The target is the hydrogenase maturation factor HypA from Thermodesulfobium.

Target sequence: MHEASIVQEIIDITTEQAKQNNAHKILEVEITVGAGAMIETDLLASAFDIMKGETMLEEAVLKINKVNLKLHCLNCGKISESDKMVSMECPYCHSFETIIESGREMLINKIIAE

Starting antibody Fv, with heavy (H:) and light (L:) chains each numbered sequentially: VH: QVQLVQSGAEVKKPGSSVKVSCKASGGTFSNSAISWVRQAPGQGLEWMGWIIPKRDKTNYAQKFQGRVIITADESSNTAYMELNSLKSEDTAVYYCAKDEGEQDDGKMVISNIDLDIWGQGTMVTVSS VL: DIVLTQTPLSLPVSLGDQASISCRSSQSSSLPLSSNDLHWYLQKPGQSPKLLIYKIYNLDSGVPDRFSGSGSGTDFTLKISRVEAEDLGVYFCSQEWDFWTTTFGAGTKLELK

Every structure here is a prediction, and all statements about binding are inferred from those predictions rather than measured.

What do H:M108→F and L:F99→V do together? In CDR-H3, H:M108 rests on target N21 and A23 and makes a backbone hydrogen bond with A113; in CDR-L3, L:F99 contacts target Q17 and I108. Computed binding goes down, so the starting design remains the current lead. The new phenylalanine reaches E114, but valine only grazes Q17, and L:W100 leaves Q20. The shorter CDR-L3 side chain may be responsible.

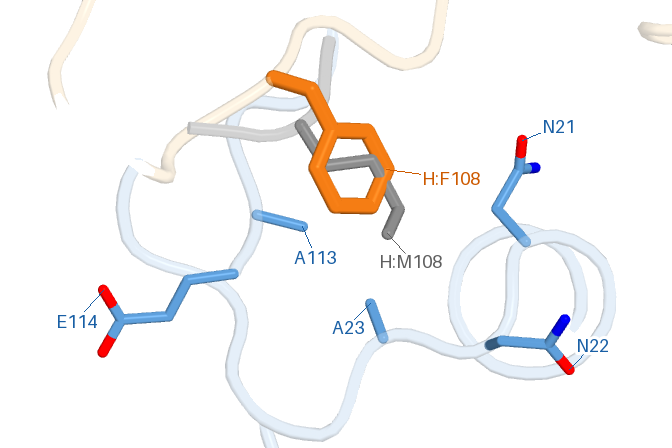
H:M108→F beside target N21, A23, A113 and E114, with the old side chain gray, the new one orange and the target blue. Throughout, dashed lines are the polar contacts of just the one model drawn; some don't hold up in repeat predictions, and the text doesn't count them.

What if the same methionine changes by H:M108→I, alongside L:N36→T in CDR-L1, where asparagine brushes target L107? The modelled interface improves, making this mutant the current lead. Isoleucine sits against A23 and A113 and keeps the backbone bond, while threonine still brushes L107. A compact, branched residue may suit pairing with the target's strand, though neither mutation is isolated.

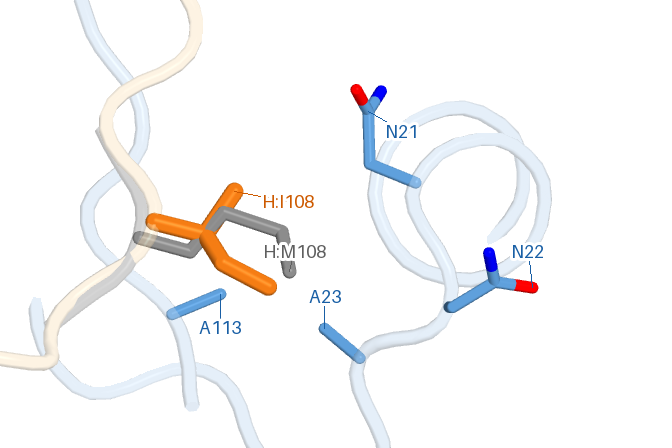
H:M108→I near target N21, A23 and A113.

How about H:R55→L with L:L33→Q? The CDR-H2 arginine has no consistent partner, while the CDR-L1 leucine nestles against target E9, I10, M106 and I108. Computed binding falls. H:L55 skims N21, glutamine shifts to E105 and L107, and L:S34 loses its backbone bond to I108. Despite new contacts at N109 and V67, a polar amide probably fits the leucine's largely greasy site poorly.

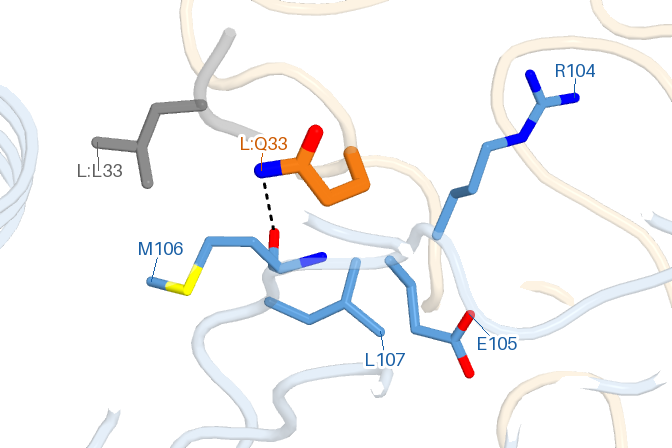
L:L33→Q near target E105, M106 and L107, with the old binder overlaid on the new pose.

Next, what comes of H:K57→Y and L:F99→Y? The CDR-H2 lysine hydrogen-bonds to the backbone of target Q20, and the phenylalanine lies on Q17. The modelled interface deteriorates sharply. L:Y99 stays on Q17, but H:Y57 only grazes Q20 and N21, so the lost hydrogen bond may contribute.

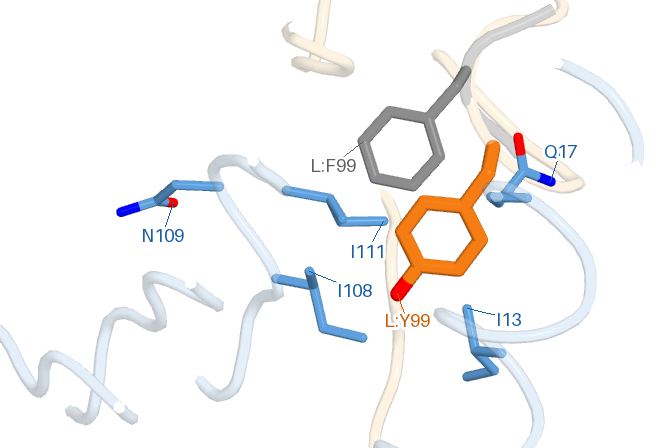
L:F99→Y near target Q17, I108 and I111.

What follows from L:S34→V and L:W100→N? The CDR-L1 serine pairs its backbone with target M106 and I108; the CDR-L3 tryptophan leans on Q20 and hydrogen-bonds to it. Computed binding holds about steady, and the current lead stays. Valine merely brushes L107, and asparagine Q17 and Q20. The contacts do not explain why these losses cost so little.

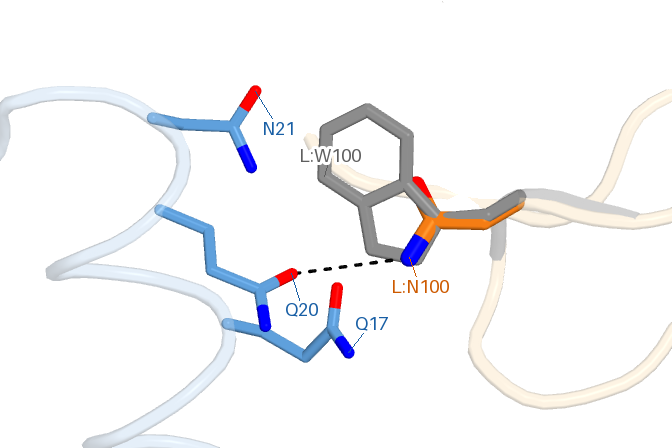
L:W100→N near target Q17, Q20 and N21.

How does CDR-L3 respond to L:D98→S and L:F99→V? The aspartate's backbone hydrogen-bonds to target Q17, which the phenylalanine also touches. Down goes computed binding. Valine still meets Q17, but serine has no lasting contact and L:W100 lets go of Q20. That happened in the earlier L:V99 mutant too, suggesting that the phenylalanine helps position its neighbor.

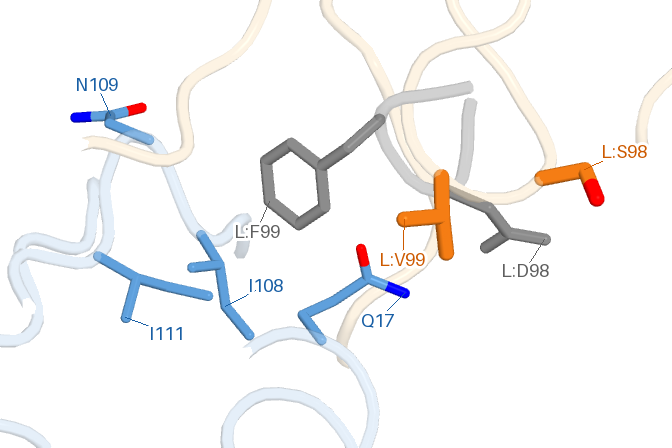
L:D98→S and L:F99→V near target Q17, I108 and I111.

What about H:I108→M with H:I110→V? H:I108 lies on target A23 and A113. H:I110, also in CDR-H3, touches Q17, N21 and I111 and pairs its backbone with I111. The modelled interface deteriorates, although the light chain gains contacts at V67 and R104. Both backbone bonds survive and methionine reaches N21, but valine loses Q17 and N21. It may be too short, though the restored methionine could also matter.

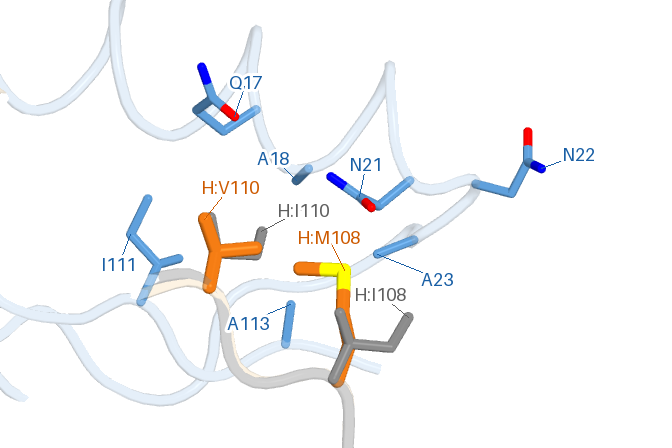
H:I108→M and H:I110→V among target Q17, N21, A23, I111 and A113.

Where do H:I110→Y and L:D98→Y lead? The isoleucine sits between the target's helix and strand, and the aspartate's backbone bonds to Q17. Computed binding drops steeply. The prediction yields no reliable arrangement, so new contacts cannot be read. Either bulky ring might crowd the area around Q17.

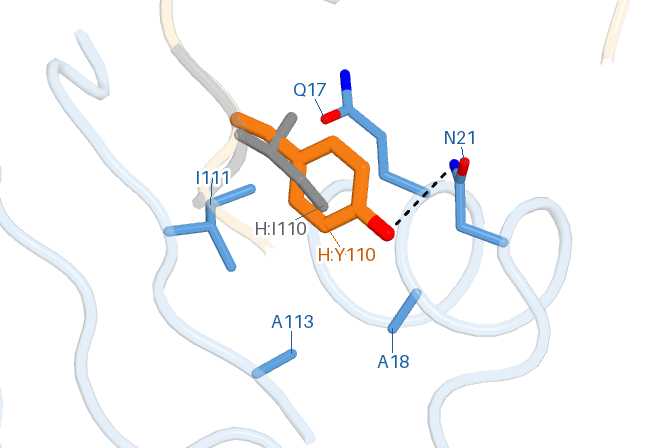
H:I110→Y near target Q17, N21 and I111.

And L:L33→V with L:Y57→S? The leucine contacts target E9, I10, M106 and I108, while the CDR-L2 tyrosine lies against S102 and E105, hydrogen-bonding to the latter. The modelled interface is essentially unchanged in quality, and neither mutation is kept. Valine retains the leucine's partners and adds I6 and I13, whereas serine touches nothing consistently. A gain and a loss may be cancelling.

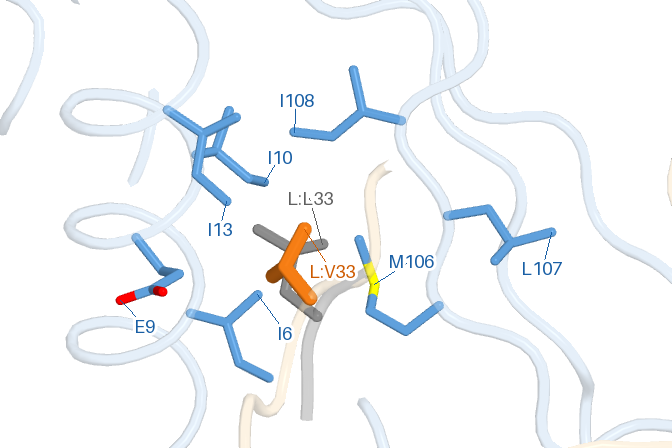
L:L33→V among target I6, E9, I10, I13, M106 and I108.

What happens when H:I110→Y comes with L:W100→T? The original residues cover target Q17, N21 and I111, and Q20, respectively. The result is a large fall in computed binding. Tyrosine keeps N21 and I111, backbone bond included, but loses Q17. Threonine just skims Q17, and H:I108 slips off A23. Since an earlier mutant tolerated losing the tryptophan, tyrosine is the likelier cause.

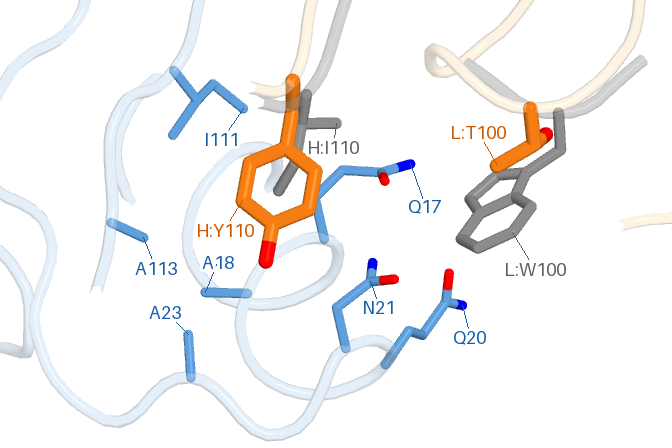
H:I110→Y and L:W100→T near target Q17, Q20, N21 and I111.

How do H:I108→P and L:Y57→E fare? The isoleucine touches target A23 and pairs with the A113 backbone; the tyrosine engages S102 and E105. The modelled interface deteriorates severely, leaving no dependable placement. Proline lacks the amide hydrogen used in strand pairing, and glutamate could repel E105, so either might be at fault.

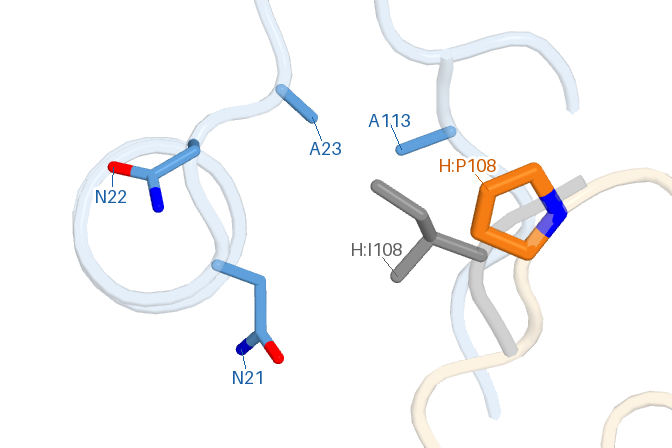
H:I108→P near target N21, A23 and A113.

What of H:I110→S and L:S34→Q? Both original residues pair with the target's backbone, the isoleucine at I111 and the serine at M106 and I108. Computed binding goes far down, and the complex cannot be placed with confidence. Serine probably offers too little nonpolar surface to replace isoleucine against Q17, N21 and I111, although the glutamine may contribute.

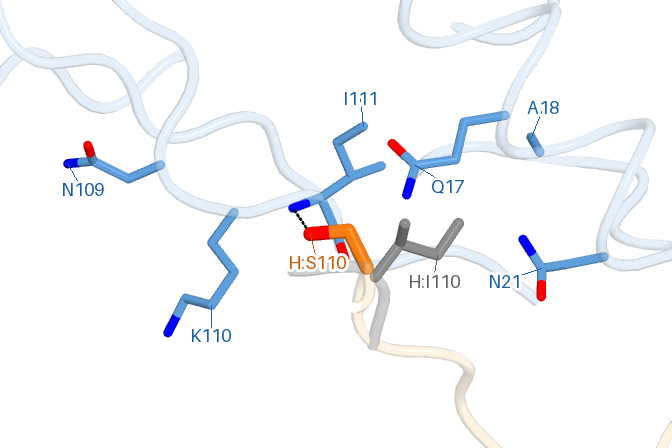
H:I110→S near target Q17, N21 and I111.

What does H:I110→Y do alongside L:L33→S? These replace the side chains lying against target I111 and I108, respectively, each wedged beside the helix. The modelled interface deteriorates drastically, with no trustworthy arrangement. Tyrosine has now accompanied a large loss with three different partners, which points to excess bulk, while serine may leave the leucine's site underfilled.

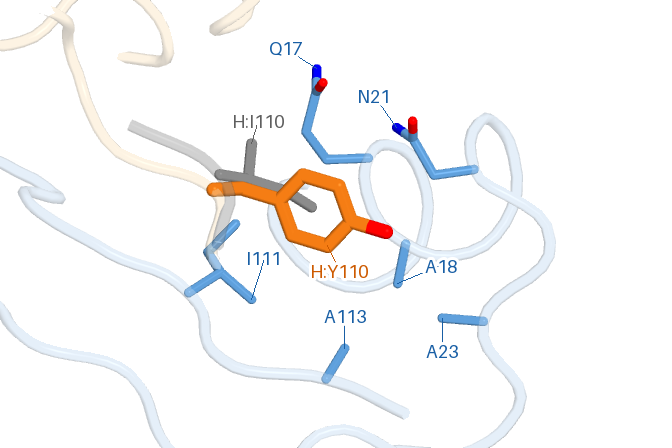
H:I110→Y near target Q17, A18, N21 and I111.

Now, what about H:K57→N with L:F99→Y, where lysine bonds to the target's Q20 backbone and phenylalanine rests on Q17? Computed binding declines. Asparagine preserves the bond and tyrosine adds I108, but L:S34 loses its backbone bond to I108. The decline is milder than when H:Y57 accompanied the same L:Y99, suggesting that the Q20 bond helps.

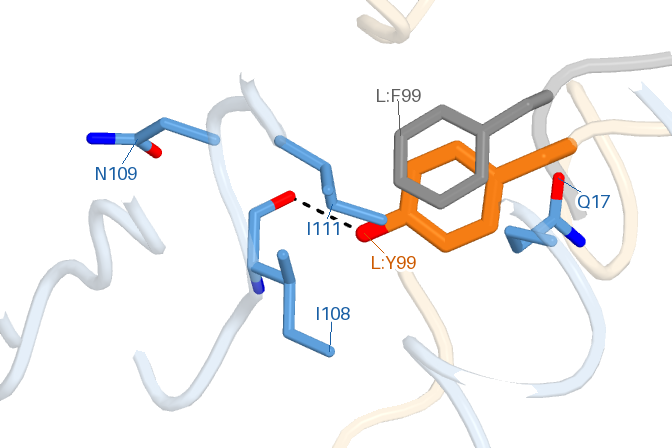
L:F99→Y beside target Q17, I108, N109 and I111.

What results from H:D116→V with L:L33→V? The CDR-H3 aspartate has no regular target contact, and the leucine touches target E9, I10, M106 and I108. Computed binding goes up, and this mutant becomes the current lead. L:V33 gives up I10 but gains I6 and I13, while L:W100 no longer leans on Q20. A snugger hydrophobic fit is plausible, though H:V116, still away from the target, could act indirectly.

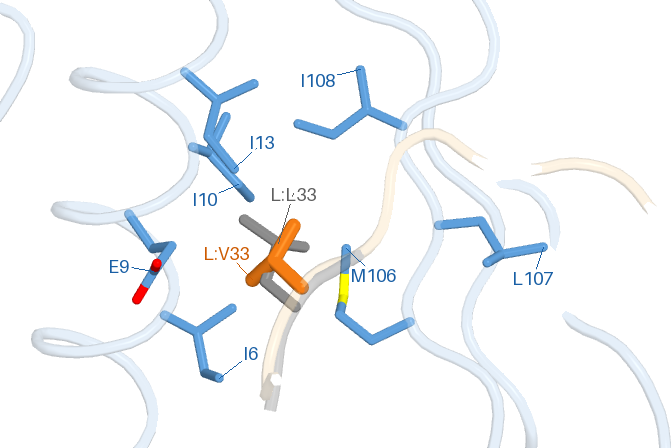
L:L33→V with target I6, E9, I13, M106 and I108.

That mutant is the best overall, carrying H:M108→I, H:D116→V, L:L33→V and L:N36→T. Its interface is confidently modelled, and its computed binding is far better than the starting design's.

Final sequence: VH: QVQLVQSGAEVKKPGSSVKVSCKASGGTFSNSAISWVRQAPGQGLEWMGWIIPKRDKTNYAQKFQGRVIITADESSNTAYMELNSLKSEDTAVYYCAKDEGEQDDGKIVISNIDLVIWGQGTMVTVSS VL: DIVLTQTPLSLPVSLGDQASISCRSSQSSSLPVSSTDLHWYLQKPGQSPKLLIYKIYNLDSGVPDRFSGSGSGTDFTLKISRVEAEDLGVYFCSQEWDFWTTTFGAGTKLELK

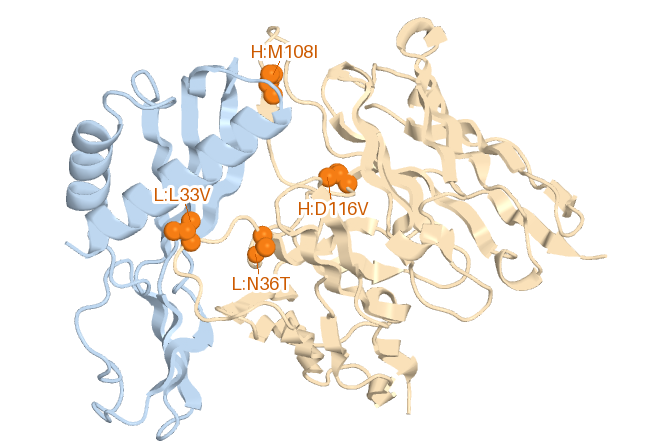
The whole final complex, with the target pale blue, the binder pale orange and side chains that differ from the start as orange spheres.

The predictions favor a binder that pairs with the target's backbone at I111 and A113 through CDR-H3, and at M106 and I108 through CDR-L1, while packing against the neighboring helix. They favor mid-sized, branched hydrophobic residues: isoleucine at H:110 against Q17, N21 and I111, isoleucine at H:108 beside A23, and valine or leucine at L:33 between the helix and I108. Phenylalanine at L:99 appears to suit Q17. Around this core, the final model has salt bridges from H:E102 to target K110, H:K107 to E114 and L:K79 to E101, none tested by mutation. L:W100 seems more replaceable.

Because the mutations came in pairs, the warnings are inferences. The predictions disfavor larger or smaller residues at H:110, proline at H:108, polar residues at L:33, valine or tyrosine at L:99, tyrosine at H:57, and possibly an acidic side chain facing target E105.